Fitting a minibinder to cobalamin adenosyltransferase

A protein surface made of helices and strands poses several chemical problems at once. Its nonpolar patches need covering, while any backbone group or charged side chain that loses its water needs a new partner. The surface here belongs to cobalamin adenosyltransferase from Hyphomicrobiales, and the binder is a 94-residue minibinder. All structures and outcomes below are model predictions, not measurements.

Target sequence: MIETSMSQATALNVPCSIAVIGPDGYLLSFERQDGAMTGSVELAINKAFTAQIFNNGTDRLSVLAQPGAELFGIQHSHNGRVVVFGGGIPIQFQGQVIGAIGVSGGTVAEDVAIAETGAGILTERLVSCGA

Starting binder: GEIRVKPESISHEIQQSQPDGKVRPVEKKMDYSKIRTLKELLALGKKYRKEEGLTLLEKSVNIFENYEPSAAVHFLFKDKKGNRILLSFRALLQ

A model of the two together, with the target as the first chain:
């Protein structure tokens, strides 16, 4: 469920901004954790935007946007709102994009992991304290 | 589980975060040739934890219904020096 990724970000103790957008592209939910850098706010929103409009993870889009790759320069599209590094993931239901999640504030790998935990249709978590 | 994965699609990524905030990728080759199920993929994470002497802090197993059904598995570990280790696996499902 989408709400699970917000819980995951908190449990990972990585100060992030998390944005969820709906089927029509409007922001449905936003959380900024204490300590998340100011730059993470717009990045989280723009990662969600990017993932939805291209129906692709922003980490996958990154590969296509490298110098020499087919979509190099795509980050300048849409008035500079396109983010070409990981942390944005489309949410699909019955093969259709119904929204997207964007996460920013940790490393790219952490942002992607948090976003993937929220975008899954089935997610199982084990949180260990001191184990 | 009996959730099956495509072994040729399996990839992993490892990142170390030091307490002082320094972050680096960790290079480790893993053999996926005999992995057929999500449970077997999870066992690779358990093997890595034991080989590297890590403490498990968190694990998540995530399934996606995209064009191609897929999974992402995240292990968060801590080493004896207090570094955090993020091991992520990704695979397509059969």
């Amino acid at each position: 469920m989408i709400e699970t990724s917000m819980s995951q970000a908190t449990a990972l103790n990585v100060p992030c901004s998390i944005a969820v957008i709906g089927p029509d592209g409007y922001l449905l939910s936003f959380e900024r954790q204490d300590g998340a850098m100011t730059g993470s706010v717009e990045l989280a929103i723009n990662k969600a935007f990017t993932a939805q409009i291209f129906n692709n993870g922003t980490d996958r889009l990154s590969v296509l946007a490298q110098p020499g790759a087919e979509l190099f320069g795509i980050q300048h599209s849409h008035n500079g709102r396109v983010v070409v590094f990981g942390g944005g993931i489309p949410i699909q239901f019955q093969g259709q994009v119904i929204g997207a999640i964007g996460v920013s504030g940790g490393t790219v790998a952490e942002d992607v992991a948090i976003a993937e935990t929220g975008a899954g249709i089935l997610t199982e978590r084990l949180v260990s304290c001191g184990a | 589980g009996e959730i099956r994965v495509k072994p040729e699609s399996i990839s992993h990524e490892i990142q170390q975060s030091q307490p002082d905030g320094k972050v680096r990728p960790v290079e480790k080759k893993m053999d996926y040739s005999k992995i057929r199920t999500l449970k077997e993929l999870l066992a690779l994470g358990k093997k890595y934890r034991k080989e590297e002497g890590l403490t498990l802090l968190e694990k998540s197993v995530n399934i996606f219904e995209n064009y191609e059904p897929s999974a992402a598995v995240h292990f968060l570990f801590k080493d004896k020096k207090g570094n955090r280790i993020l091991l992520s696996f990704r695979a397509l499902l059969q």

Each design adds substitutions to the best sequence so far, the incumbent, and is ranked against it.

The L76V mutant should bind far more avidly than the starting binder. On binder strand 4, Leu76 rests against target Leu12, whereas Val76 meets Gln8 and Ala11 as well. The shorter side chain may let this target helix sit closer, since binder Glu58 also gains a hydrogen bond to target Ser7. This design becomes the incumbent.

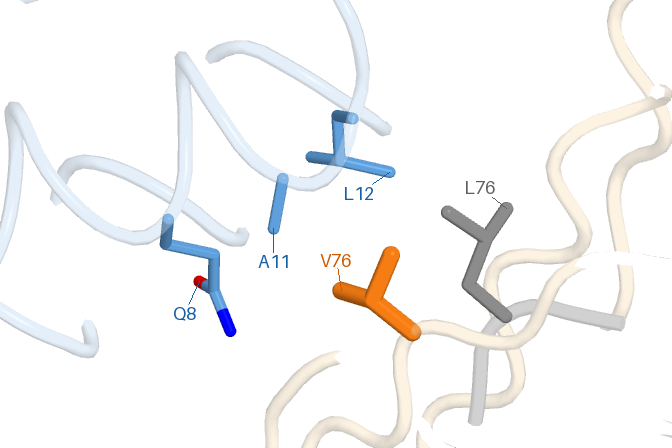
L76V, with the old side chain gray, the new one orange, and target Gln8, Ala11 and Leu12 blue. In every panel, a dashed line is a polar contact in that particular model; the text counts only contacts that most of the models share.

Variant F64S has much lower predicted affinity than the incumbent. Phe64, on binder strand 3, lies across target Glu116, Ala119 and Gly120, while serine only grazes Gln92. Alanine and glycine leave a helix face open to a broad ring, and serine is probably too small and polar to cover it.

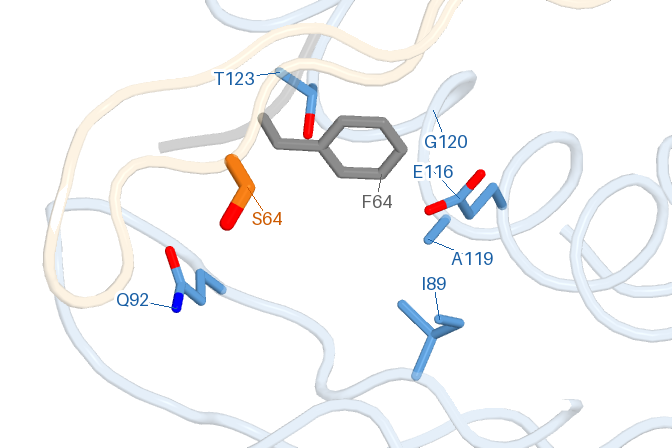
F64S beside target Gln92, Glu116, Ala119 and Gly120.

With E65R/R84A, modelled affinity falls sharply. Binder Glu65, in a loop, only brushes the target, but Arg84 on strand 5 hydrogen-bonds to the backbone of target Ala11 and leans on Leu12 and Asn13. Losing that grip is a plausible cause, though the variant cannot be placed reliably and neither substitution is tested alone.

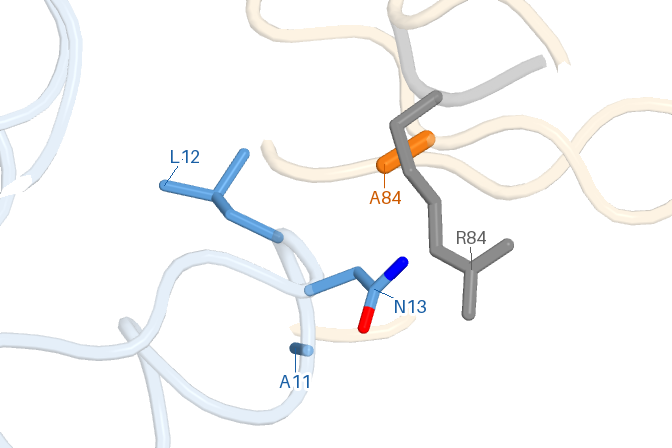
R84A beside target Ala11, Leu12 and Asn13.

The predicted binding outlook for H74F is strongly negative. His74, on binder strand 4, sits against target Ala113 and hydrogen-bonds to Glu116. Phenylalanine keeps a ring but offers the carboxylate no such bond, which may be why no dependable complex emerges.

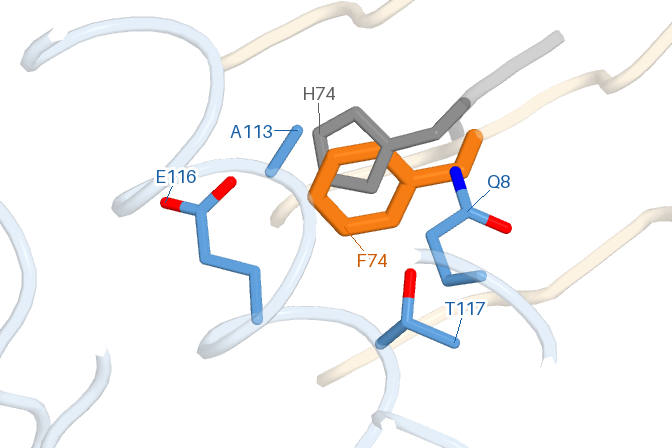
H74F with target Ala113, Glu116 and Thr117.

The L86F/R90E mutant should bind far less avidly. On binder strand 5, Leu86 nestles among target Leu12, Glu110 and Ala113, and Arg90 forms a salt bridge with Glu116. The variant's position is uncertain, so crowding by phenylalanine and repulsion between glutamates both remain possible explanations.

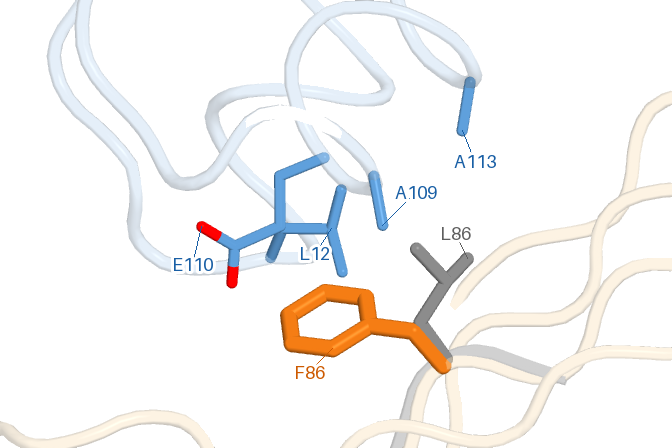
L86F laid onto the incumbent's pose, near target Leu12, Glu110 and Ala113.

Variant Q15E has predicted affinity similar to the incumbent's. Gln15, on binder strand 1, hydrogen-bonds to target Thr107 and Glu110. Glutamate keeps the Thr107 bond but brings a like charge near Glu110. Gains elsewhere, including a hydrogen bond from binder Asn62 to target Thr123, may offset that cost. The substitution is not kept.

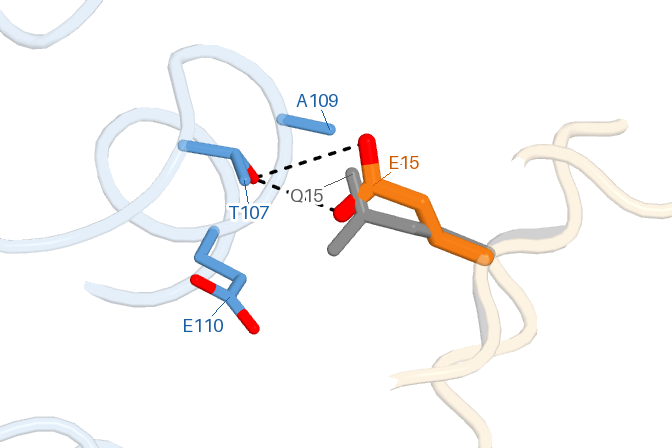
Q15E with target Thr107, Ala109 and Glu110.

When the binder is modified by R84W, its computed affinity drops steeply, and no reliable docking arrangement is found. This isolates binder Arg84. A rigid indole probably cannot reproduce the flexible arginine's reach along target Leu12 and Asn13 to the backbone of Ala11.

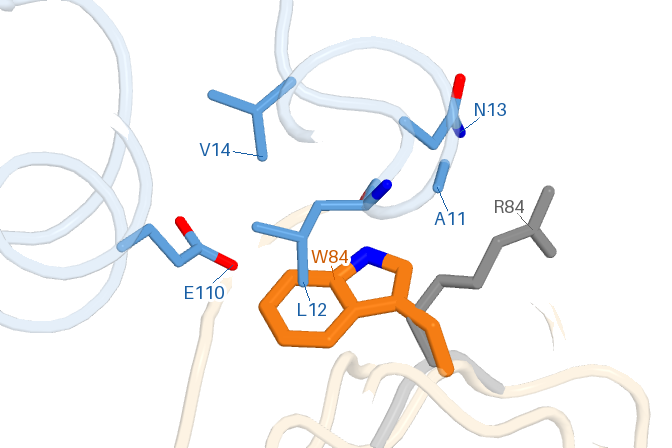
R84W laid onto the incumbent's pose, near target Ala11, Leu12 and Asn13.

For S17Y, the modelled binding outlook is very poor. Ser17, on binder strand 1, makes only glancing contact with target Leu12 and Glu110. Tyrosine presses against Glu110 and hydrogen-bonds to Thr107, but binder Gln15 loses its bonds to both. The ring seems to win its contacts at a neighbour's expense.

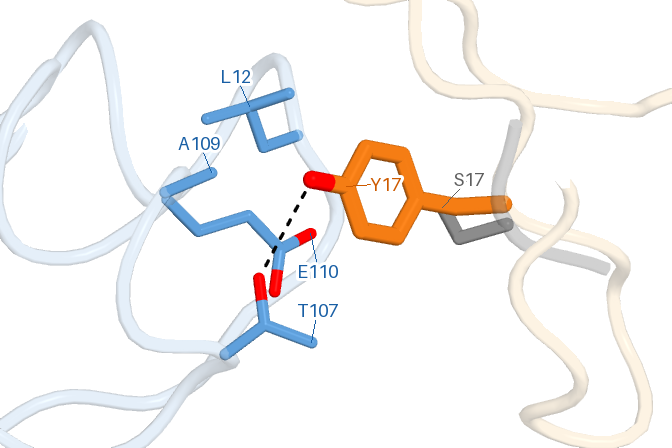
S17Y with target Leu12, Thr107 and Glu110.

The E58L/Y67M mutant should bind much less avidly. On binder strand 3, Leu58 still touches target Gln8 and Ala11 but cannot make the glutamate's hydrogen bond to Ser7. In the binder loop, Met67 gives up the tyrosine's faint contact with target Asn55. The missing hydrogen bond may matter, but the effects cannot be separated.

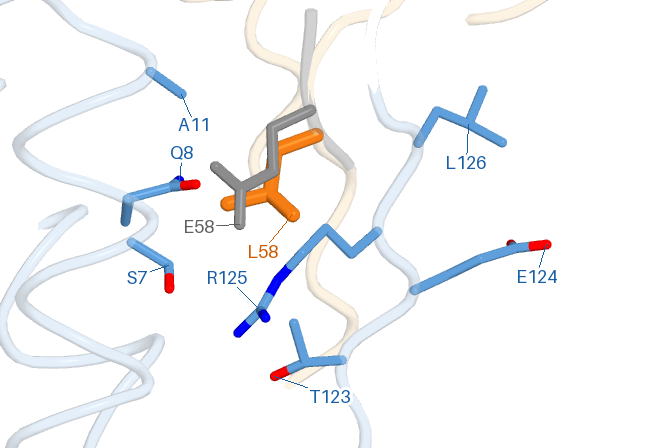
E58L with target Ser7, Gln8, Ala11 and Arg125.

Variant L42V/K59L has higher predicted affinity. Neither original residue holds a consistent target contact in the incumbent. Val42, in the binder's helix, now skims target Glu124, and Leu59 on strand 3 pairs its backbone with target Leu126. Lysine makes that same bond in the starting design, so leucine may simply steady the pairing. Neither substitution earns the credit alone, and both join L76V in the incumbent.

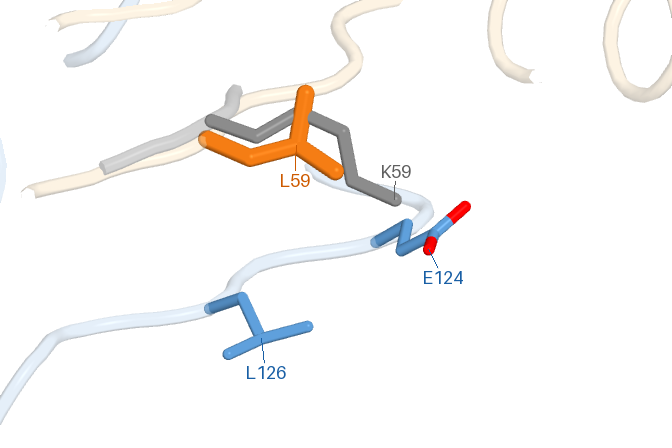
K59L beside target Glu124 and Leu126.

With L56N/V76Y, expected affinity falls a long way. On binder strand 3, Asn56 loses the leucine's light touch on target Ser128. Tyr76 hydrogen-bonds to target Gln8 and reaches Ala113, but leaves Ala11, while binder Gln15 and Ser17 lose their bonds to target Glu110. The larger ring may shift the binder's seating, although L56N could contribute.

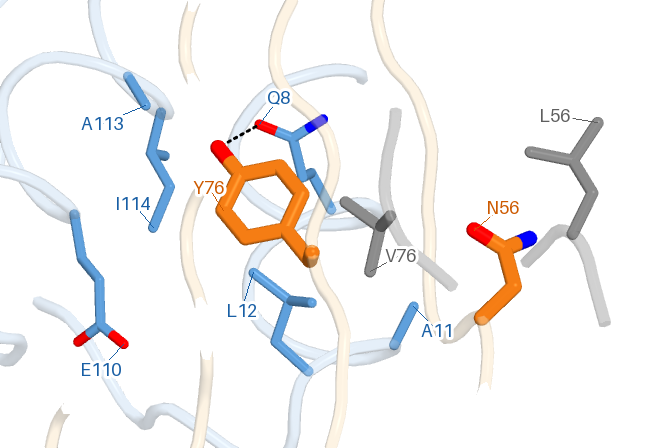
V76Y and L56N, with target Gln8, Ala11, Leu12 and Ala113.

The computed outlook for R84K/S88T binding is strongly negative. On binder strand 5, Lys84 preserves the arginine's contacts with target Ala11 and Leu12 but not Asn13, and Thr88 loses the serine's marginal contact with Ala113. These small changes do not explain so large a drop.

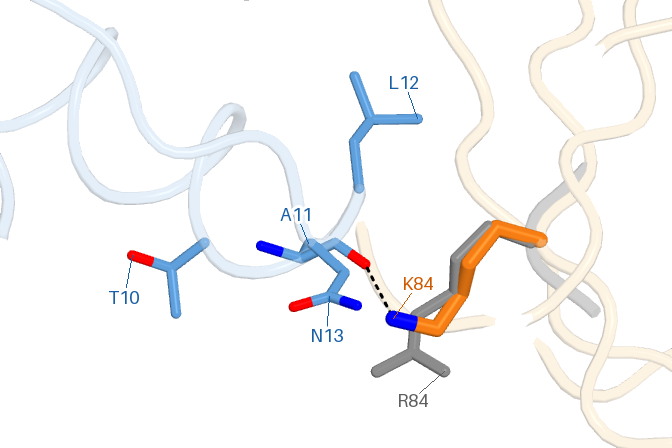
R84K beside target Ala11, Leu12 and Asn13.

The V76Y/R84F mutant should bind far less avidly. Binder Val76 and Arg84 both contact target Ala11 and Leu12, and with aromatics in their place the complex cannot be modelled with confidence. The rings may crowd this patch, and phenylalanine cannot supply the arginine's hydrogen bond.

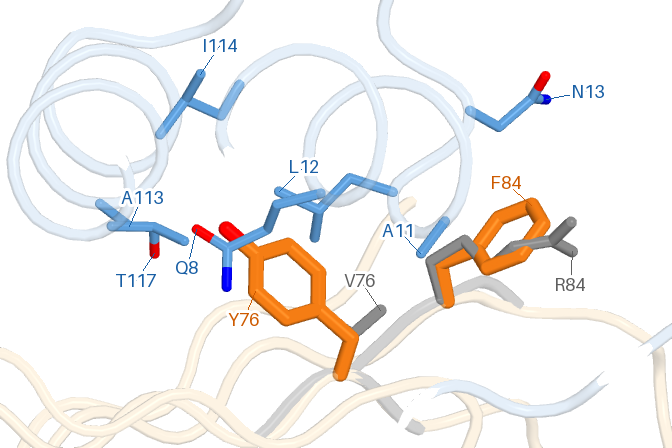
V76Y/R84F laid onto the incumbent's pose, near target Gln8, Ala11, Leu12 and Asn13.

Variant I3D/N62S has about the same predicted affinity as the incumbent. Binder Ile3, in a loop, scarcely reaches target Thr123, and aspartate makes no lasting contact. On strand 3, Asn62 lightly touches the target around Thr117 and Gly120, while serine settles against Gly120. Little seems to be at stake in either exchange, and the incumbent stays.

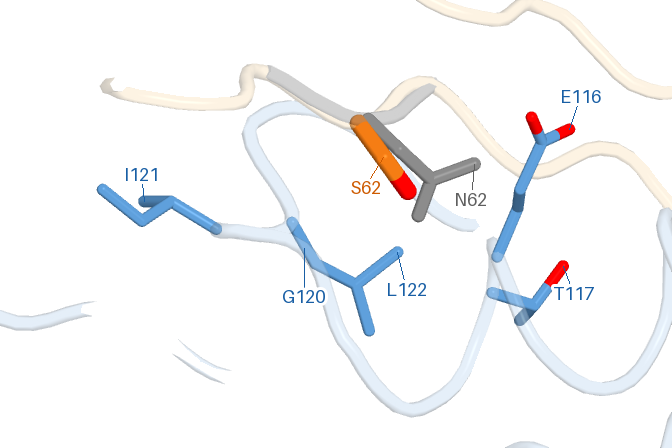
N62S with target Thr117, Gly120 and Leu122.

When the binder takes on F64V/Y67W, its modelled affinity falls sharply. In the binder loop, Trp67 trades the tyrosine's hydrogen bond to the backbone of target Asn55 for packing against target Asn56, Arg60 and Leu64. Binder Val64 only grazes the Glu116 and Gly120 surface that phenylalanine covers. This agrees with F64S, though the tryptophan may carry its own cost.

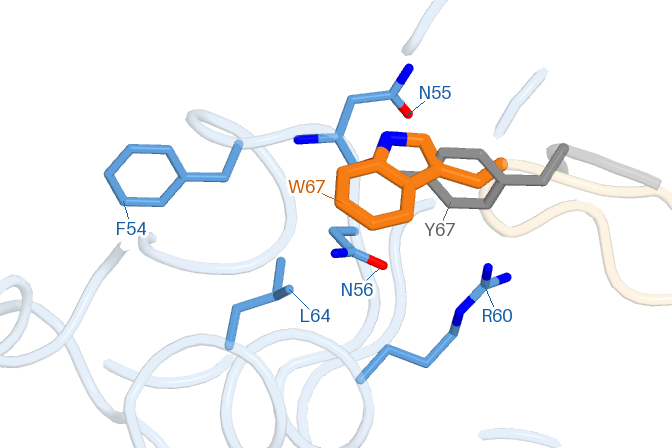
Y67W with target Asn55, Asn56, Arg60 and Leu64.

The predicted binding outlook for S17R is positive. In the incumbent, binder Ser17 hydrogen-bonds to target Glu110. Arginine makes this a salt bridge and also lies against target Val14. Binder Gln15 lets go of Glu110 but keeps its bond to Thr107, which it loses with S17Y. A flexible positive side chain appears to suit this spot better than a neutral ring, and the substitution is carried forward.

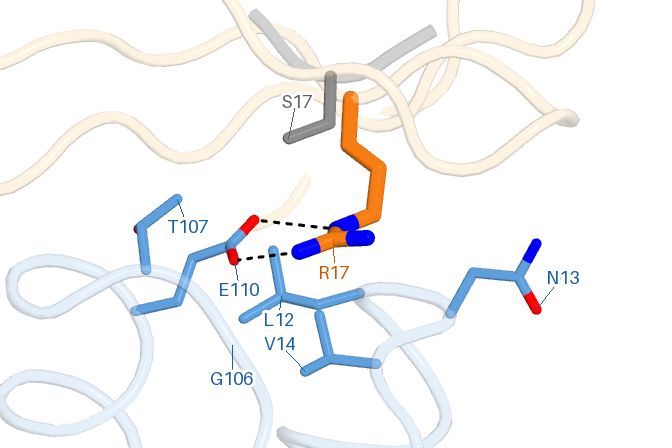
S17R with target Val14, Thr107 and Glu110.

The best design overall carries S17R/L42V/K59L/L76V. It is predicted to bind far better than the start, and its interface is modelled with confidence.

Final binder: GEIRVKPESISHEIQQRQPDGKVRPVEKKMDYSKIRTLKELVALGKKYRKEEGLTLLELSVNIFENYEPSAAVHFVFKDKKGNRILLSFRALLQ

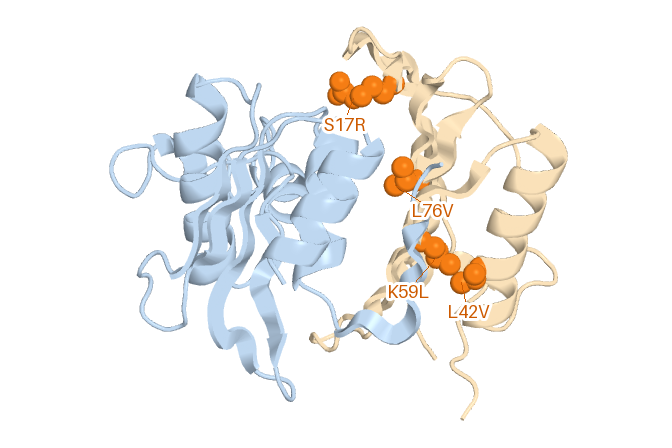
The whole final complex, with the target pale blue, the binder pale orange and the side chains that differ from the start as orange spheres.

The predictions favor a binder whose strand 3 pairs its backbone with the target from Ile121 to Ser128, with Leu59 in that strand accompanied by Val42 in the binder's helix. Along the strand, they favor a polar Glu58 for target Ser7 and Arg125, and a broad Phe64 over Ala119 and Gly120. Target Ala11 and Leu12 are best served by a compact valine at binder position 76 and a long, hydrogen-bonding arginine at 84, with Leu86 packed nearby. The target's glutamates call for donors and positive charge: binder His74 and Arg90 for Glu116, and Arg17 for Glu110, leaving binder Gln15 to hold target Thr107.

Binder positions 3, 15 and 62 tolerate the changes tried. The predictions disfavor designs that shrink Phe64, strip away polar partners for the target, or introduce bulky aromatics at binder positions 17, 74, 76, 84 or 86, even where the new ring makes contacts of its own.